# Nanobody substitutions against an Azospirillum response regulator

The target is a response regulator from Azospirillum, possibly just one domain of the protein. The binding site spans two helices and nearby loops, and the binder is a 115-residue nanobody.

Target sequence: MPIRVLIIEDEPLIVLDLKAILGELGCEVAAVAGTAEEALEAAGRERLDLILADIRLPGPMDGIDAVKAIQARARIPVLFVTGNWRELRDRGLPDAMAIGKPYLPSVLRQAIQTVMGQTVTGNGR

Starting nanobody: QVQLQESGGGLVQAGGSLRLSCAASGSISGVSSVTWYRQAPGKQREWVATMLKSGILYYASSVEGRFTLSRDNAKNTVYLQMNSLKPEDTAVYYCNLYKDKTHYWGQGTQVTVSS

Backbone model:
């Protein structure tokens, strides 16, 4: 079964690049969301195994808000594509996996493999 | 163009309840989402809860189990029922409708929870 991915990203060229790398990994892009609202819609409609999320999005909700809302309903692994790990920590996601832009495809591939191997449990200290 | 008016705020003791209303000037049956935000003085605006067009509901962890979104399409009104209120819920609450790729905002309603 292919890994089903939600991409939360508003820049079309980055979305295209992420799709290409995910395709090489045998992942399925279940949805692309350019706003937090679109991300919430997709997460409520689709079975998802992984979220790739940018922090900055147009509109009043950002990628951190979207991820927090989704994770309140379902435990889905998340990889942030951002260099702003301080903001993740300060906003209550200190253990979030993140990679910066620009990224090498090999770095993204490795980060995805790491996140998918680290399943969040009910006793996750 | 859609105009929003929040109401129902006020002063309440901790543990009390309030129901906020967000009345729209037009139909809300076709909006993509309805979201409540809040902002305490000197703090960033905080997401509180969202209702999608599909009826799916999302709540911030800080309000989960205490706040409930609902809507009345006939009255073009969205409600936020706030129970078990805490002093940290004190803020101006804003309603936001997302329709046709546009965000519409109300002017806000003050909620003050005394200890």
């Amino acid at each position: 079964m292919p890994i089903r991915v939600l991409i939360i990203e508003d820049e079309p060229l980055i979305v295209l690049d992420l799709k290409a790398i995910l395709g090489e990994l045998g992942c399925e892009v279940a949805a692309v969301a350019g706003t937090a609202e679109e991300a919430l819609e997709a997460a409520g409609r689709e079975r998802l195994d992984l979220i790739l999320a940018d922090i900055r999005l147009p509109g009043p909700m950002d990628g951190i808000d979207a991820v927090k809302a989704i994770q309140a309903r379902a435990r889905i692994p998340v990889l942030f594509v951002t260099g702003n790990w301080r903001e993740l920590r300060d906003r209550g996601l200190p253990d979030a996996m993140a990679i910066g832009k620009p990224y090498l495809p090999s770095v993204l591939r490795q980060a995805i493999q790491t996140v998918m191997g680290q399943t969040v449990t009910g006793n996750g200290r | 163009q859609v105009q929003l008016q929040e109401s129902g705020g006020g002063l309440v003791q901790a543990g009390g309840s309030l129901r906020l209303s967000c009345a729209a000037s037009g139909s809300i049956s076709g909006v993509s989402s309805v979201t409540w935000y809040r902002q305490a003085p000197g703090k960033q605006r905080e997401w509180v809860a969202t209702m999608l067009k599909s009826g799916i509901l999302y709540y911030a962890s800080s309000v989960e189990g205490r706040f409930t979104l609902s809507r009345d399409n006939a009255k073009n009104t969205v409600y936020l029922q706030m129970n078990s209120l805490k002093p940290e819920d004190t803020a101006v609450y804003y309603c936001n409708l997302y329709k046709d790729k546009t965000h519409y905002w109300g002017q806000g309603t003050q909620v003050t929870v005394s200890s």

One target helix presents Glu37, Glu38, Leu40, Glu41 and Gly44, the other Ala69, Ile70 and Arg73, while the loops contribute Thr35 and Pro58 through Met61. Numbering runs sequentially along each chain, without an antibody scheme. All structures and outcomes here are model predictions, untested by experiment. Each design is compared with the parent sequence, the best one up to that point.

## 1. Leu52Tyr + Leu57Val + His103Ile

In the starting nanobody, Leu52 rests on target Leu40 and Glu41, the Leu57 backbone hydrogen-bonds to target Arg73, and His103 touches target Pro60. Predicted affinity falls sharply with these substitutions. No reliable pose emerges, and the loss cannot be assigned to any one of them.

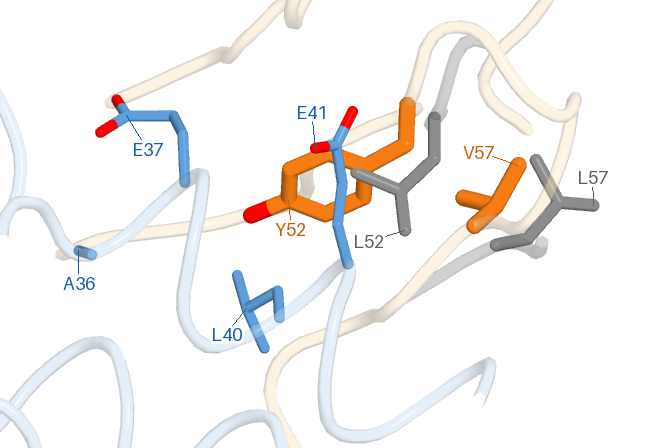
Leu52Tyr and Leu57Val with target Glu37, Leu40 and Glu41, showing old side chains in gray, new ones in orange and target residues in blue. These views use one predicted model apiece and draw its polar contacts as dashes; the text follows the consensus of the predictions, so the two can differ.

## 2. Ile28Thr + Asp100Glu + His103Tyr

Of these nanobody residues, only His103 has a steady contact, with target Pro60. The modelled interaction gets stronger, and this design becomes the parent sequence. Tyr103 lies against target Glu37, Gly59 and Pro60 and hydrogen-bonds to Glu37. Nanobody Tyr98 gains a hydrogen bond and Lys101 a salt bridge, both with target Glu38. Thr28 and Glu100 make no lasting contact, so the tyrosine is the likeliest contributor, though it is not isolated.

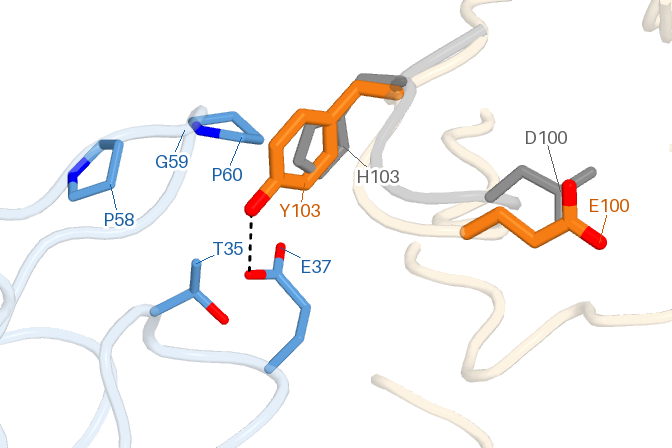
His103Tyr and Asp100Glu with target Glu37, Gly59 and Pro60.

## 3. Ser32Arg

Ser32, in the nanobody's CDR1, has no consistent contact with the target. With arginine here, computed binding goes up, and the substitution is kept. Arg32 forms salt bridges with target Glu38 and Glu41 and packs against the latter. Its long, positive side chain probably reaches an acidic patch that serine is too short to use.

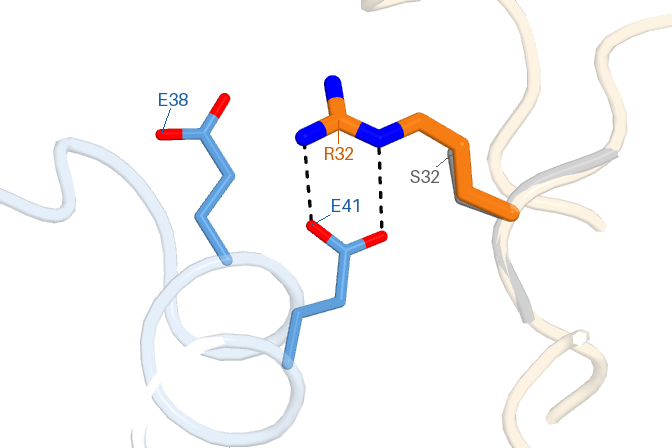
Ser32Arg with target Glu38 and Glu41.

## 4. Arg32Ser + Tyr58Val + Glu100Gly

Nanobody Arg32 pairs with the two target glutamates, while Glu100 has no steady partner. Tyr58, in CDR2, covers target Leu40, Ala69 and Arg73 and hydrogen-bonds to the Leu40 backbone. The modelled interaction gets much weaker, with no dependable pose. Serine gives up the previous gain, and valine probably covers too little of the surface between the helices.

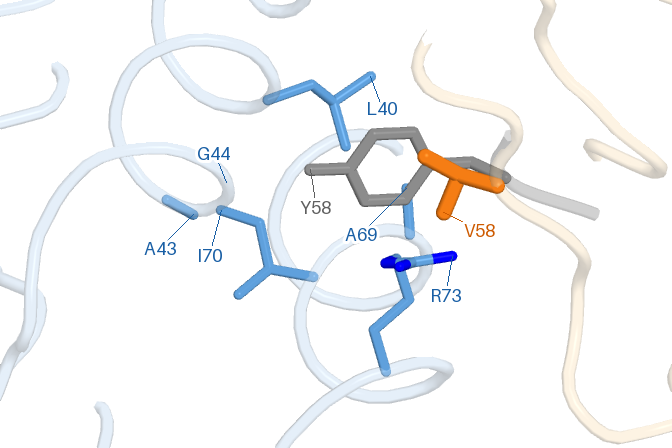
Tyr58Val with target Leu40, Ala69, Ile70 and Arg73.

## 5. Arg32Asn

Here the only change is to the nanobody arginine bridging target Glu38 and Glu41. Predicted affinity falls. Asn32 manages a hydrogen bond to Glu41 alone, suggesting that a short side chain cannot engage enough of this patch.

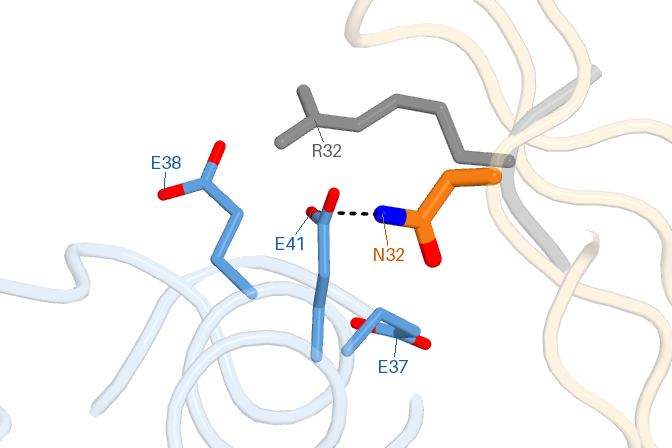
Arg32Asn with target Glu37, Glu38 and Glu41.

## 6. Tyr103Leu

Tyr103, in the nanobody's CDR3, lies on target Gly59 and Pro60 and hydrogen-bonds to target Glu37. Computed binding goes down steeply, and the model cannot place the nanobody with confidence. Leucine has neither a flat ring nor a polar group, so hydrophobicity alone appears insufficient here.

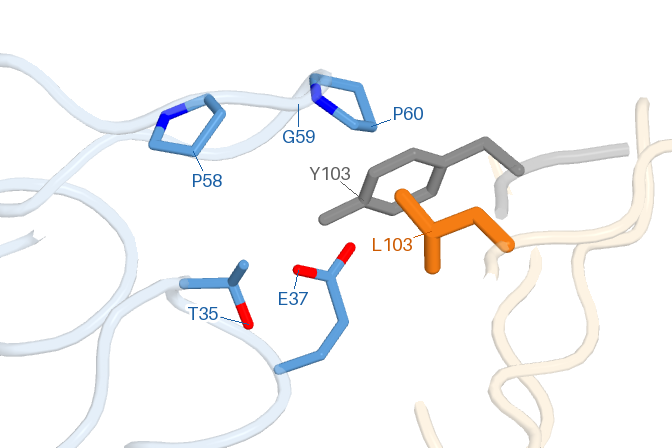
Tyr103Leu with target Glu37, Gly59 and Pro60.

## 7. Arg32Gln + Leu52Val + Tyr58Asp

These nanobody residues hold the target's Glu38/Glu41 pair, the side of Leu40 and the surface around Ala69, respectively. There is a large fall in predicted affinity, and the pose is uncertain. All three side chains shrink, and aspartate would bring charge to a largely nonpolar patch, but their effects cannot be separated.

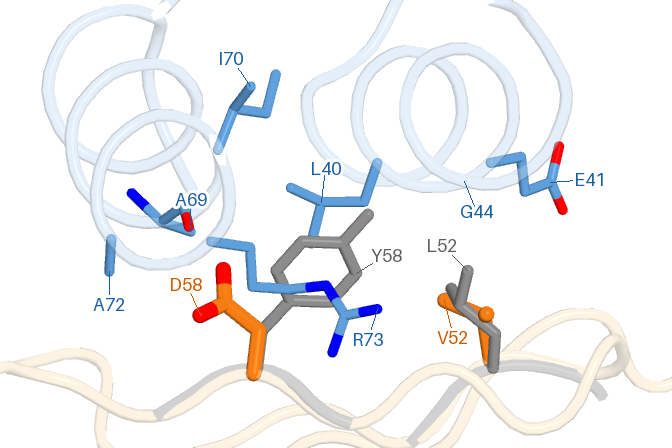
Tyr58Asp and Leu52Val, laid onto the earlier design's pose, with target Leu40, Glu41, Ala69 and Arg73.

## 8. Ile56Trp + Tyr58Ile + Tyr98His

Nanobody Ile56 sits against target Gly44, Tyr58 spans the two helices, and Tyr98 contacts target Glu37 and Glu38. The modelled interaction gets far weaker and yields no trustworthy pose. This is the third such result without a ring at position 58, although other substitutions accompany each.

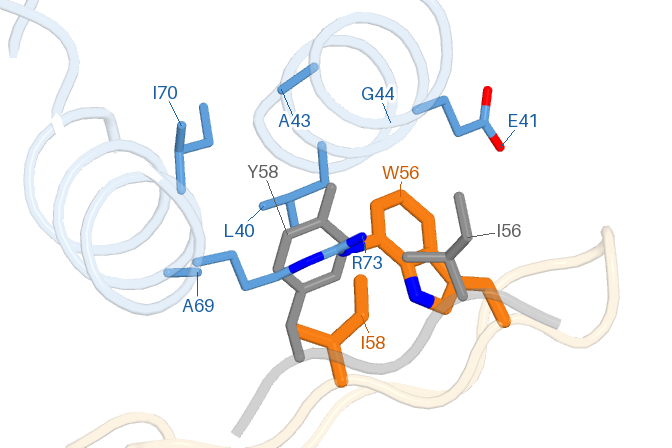
Tyr58Ile and Ile56Trp with target Leu40, Gly44, Ala69 and Arg73.

## 9. Ile56Asp + Tyr58Trp + Tyr103His

In the parent sequence, Ile56 touches target Gly44, Tyr58 packs on target Leu40, Ala69 and Arg73, and Tyr103 meets target Glu37, Gly59 and Pro60. Predicted affinity rises, and all three substitutions are carried forward.

Asp56 forms a salt bridge with target Arg73. Trp58 gives up the hydrogen bond to the Leu40 backbone but extends its packing to target Ile70. His103 keeps the bond to Glu37 and lies along target Thr35, Pro58, Gly59 and Pro60. Elsewhere, the nanobody's own Thr35 reaches target Pro60 and Met61, while a few other packing contacts lapse. Charge pairing and broader ring contact plausibly help, but no single substitution can take the credit.

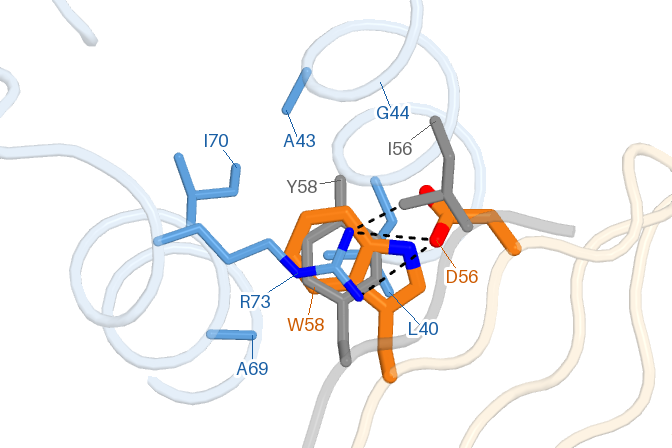
Tyr58Trp and Ile56Asp with target Leu40, Ala69, Ile70 and Arg73.

## 10. His103Ala

Nanobody His103 now lines the target's Pro58–Pro60 loop and bonds to Glu37. With alanine, computed binding goes down a long way. Ala103 touches only Pro60, and new hydrogen bonds from nanobody Ser33 and Tyr37 do not compensate. Together with the leucine result, this suggests a need for a ring that can also hydrogen-bond.

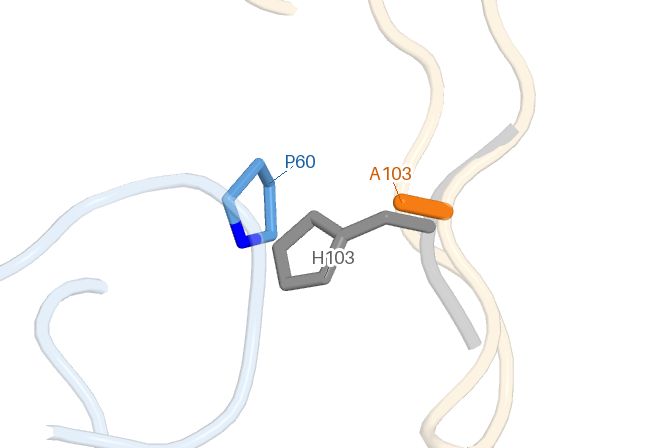
His103Ala with target Pro60, the old binder laid onto the new pose.

## 11. Ser33Thr + Leu52Met + Leu57Tyr

Nanobody Ser33 touches target Glu37, Leu52 rests on target Leu40 and Glu41, and the Leu57 backbone bonds to target Arg73. Predicted affinity falls substantially. Thr33 and Met52 keep the same partners, but Tyr57 only grazes Arg73, without the hydrogen bond. Nanobody Thr35 also leaves the target loop, and Trp47 loses target Asp65. A shift in seating may be responsible, though its cause is unresolved.

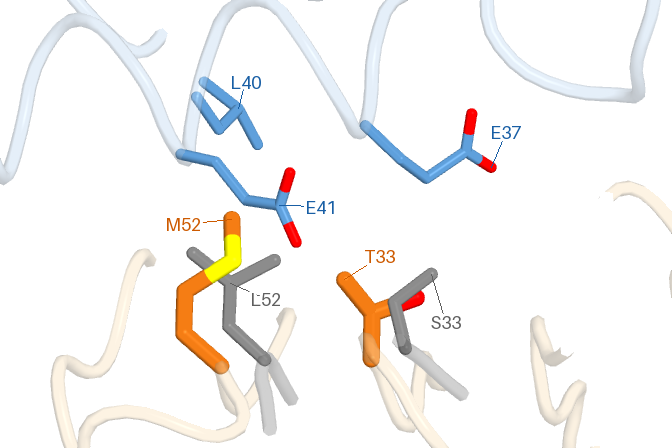
Leu52Met and Ser33Thr with target Glu37, Leu40 and Glu41.

## 12. Leu52His

This design changes only the nanobody leucine lying against target Leu40 and Glu41. The modelled interaction gets much weaker, and no convincing pose is found. A rigid, polar ring probably fits poorly where leucine supplies compact nonpolar packing.

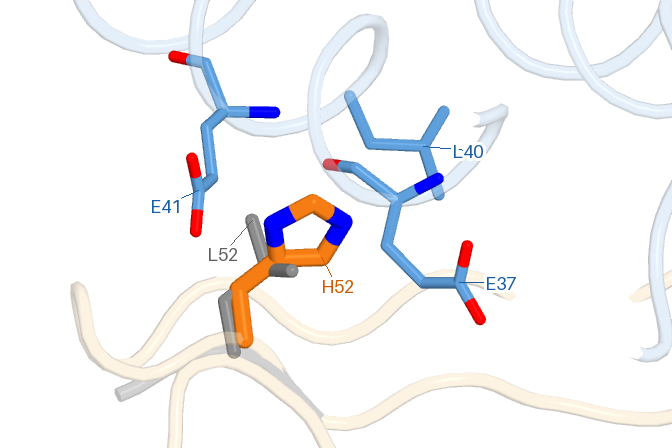
Leu52His, laid onto the earlier design's pose, with target Glu37, Leu40 and Glu41.

## 13. Arg32Tyr

Nanobody Arg32 packs against target Glu38 and forms salt bridges with it and Glu41. Computed binding is essentially unchanged, and the parent sequence keeps its arginine. Tyr32 lies across target Glu37, Glu38 and Glu41, while nanobody Arg45 picks up target Pro60. Positive charge thus seems dispensable if a large side chain covers the patch instead.

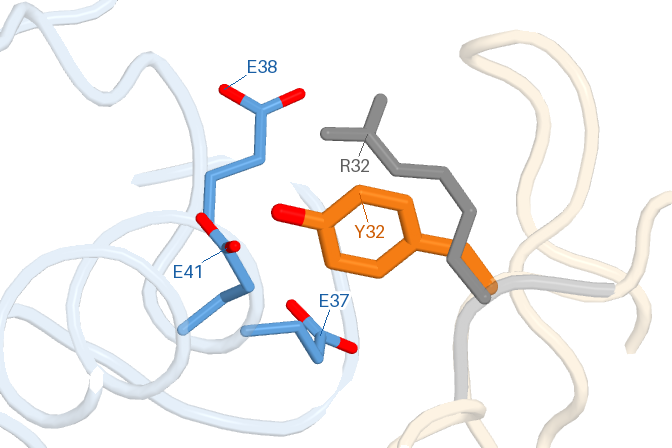
Arg32Tyr with target Glu37, Glu38 and Glu41.

## 14. Arg32Asn + Asp56Ile + Trp58Tyr

Nanobody Arg32 and Asp56 form salt bridges on opposite helices of the target, and Trp58 packs between those helices. Predicted affinity falls heavily. Asn32 retains only target Glu41, Ile56 touches target Gly44 and Arg73 without pairing charges, and Tyr58 regains its backbone hydrogen bond but loses target Ile70. Asparagine was already unfavorable alone, so the cost of the two reversions is unclear.

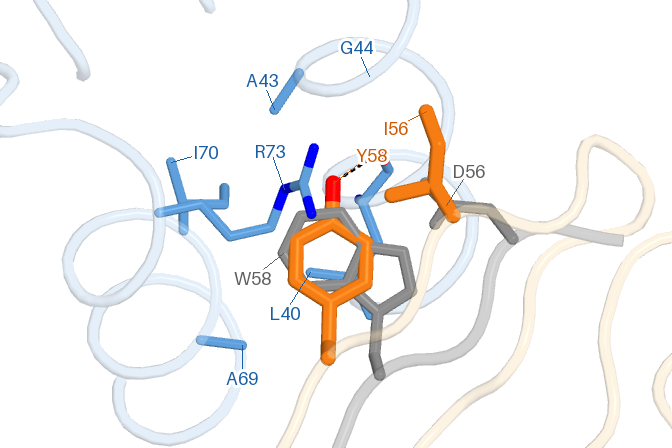
Trp58Tyr and Asp56Ile with target Leu40, Gly44, Ile70 and Arg73.

## 15. Arg32Asn + Leu57Thr + Asn96Leu

Besides nanobody Arg32 at the glutamate pair, this design alters Leu57, whose backbone binds target Arg73, and Asn96, which touches target Pro60. Computed binding goes down markedly. Thr57 and Leu96 preserve those contacts, but Asn32 has no steady partner. Its disengagement probably contributes, though the contacts do not fully explain so large a drop.

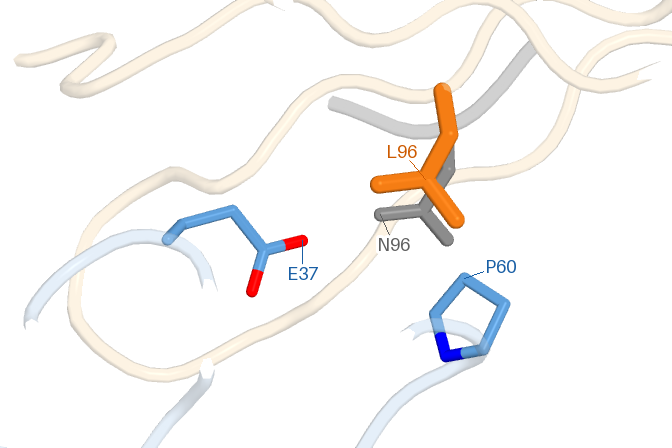
Asn96Leu with target Glu37 and Pro60.

## 16. Thr50Gly + Asp56Gln + Asn96Asp

Nanobody Thr50 packs on target Leu40, Asp56 pairs with target Arg73, and Asn96 meets target Pro60. The modelled interaction gets far weaker, leaving the pose in doubt. Lost packing, a lost salt bridge and a new charge beside proline could each contribute.

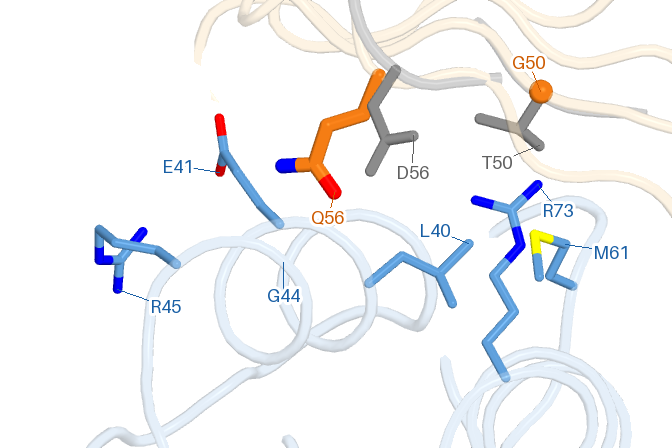
Asp56Gln and Thr50Gly with target Leu40, Glu41 and Arg73.

## The resulting nanobody and its site

Design 9 is the best overall, with a confidently modelled interface and predicted affinity far above the start. It carries Ile28Thr + Ser32Arg + Ile56Asp + Tyr58Trp + Asp100Glu, with position 103 back at histidine.

Final nanobody: QVQLQESGGGLVQAGGSLRLSCAASGSTSGVRSVTWYRQAPGKQREWVATMLKSGDLWYASSVEGRFTLSRDNAKNTVYLQMNSLKPEDTAVYYCNLYKEKTHYWGQGTQVTVSS

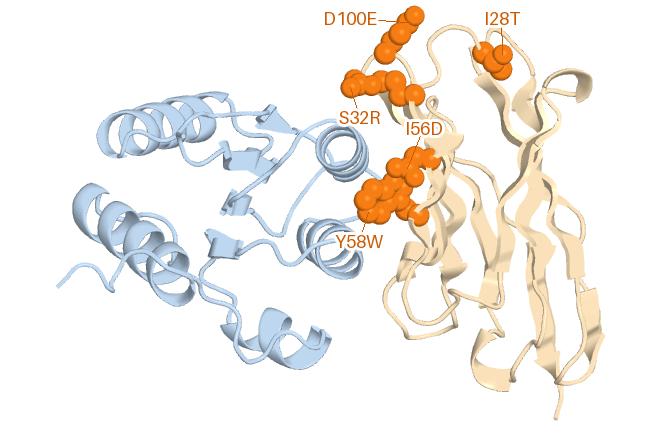
The final complex, with the target in pale blue, the nanobody in pale orange and side chains that differ from the start as orange spheres.

The predictions favor a large side chain at nanobody position 32, arginine or tyrosine, over target Glu38 and Glu41, with Tyr98 and Lys101 also engaging Glu38. At position 103 they favor histidine or tyrosine, lying on the target's Pro60 loop and hydrogen-bonding to Glu37. Leucine at position 52 suits target Leu40. An aromatic residue at 58 and aspartate at 56 appear to suit the surface from Leu40 to Arg73, although that evidence comes only from combined substitutions.

The predictions argue against short side chains at nanobody position 32, leucine or alanine at 103, and histidine at 52. More tentatively, they disfavor removing the ring at 58 or disturbing the bond between the position 57 backbone and target Arg73.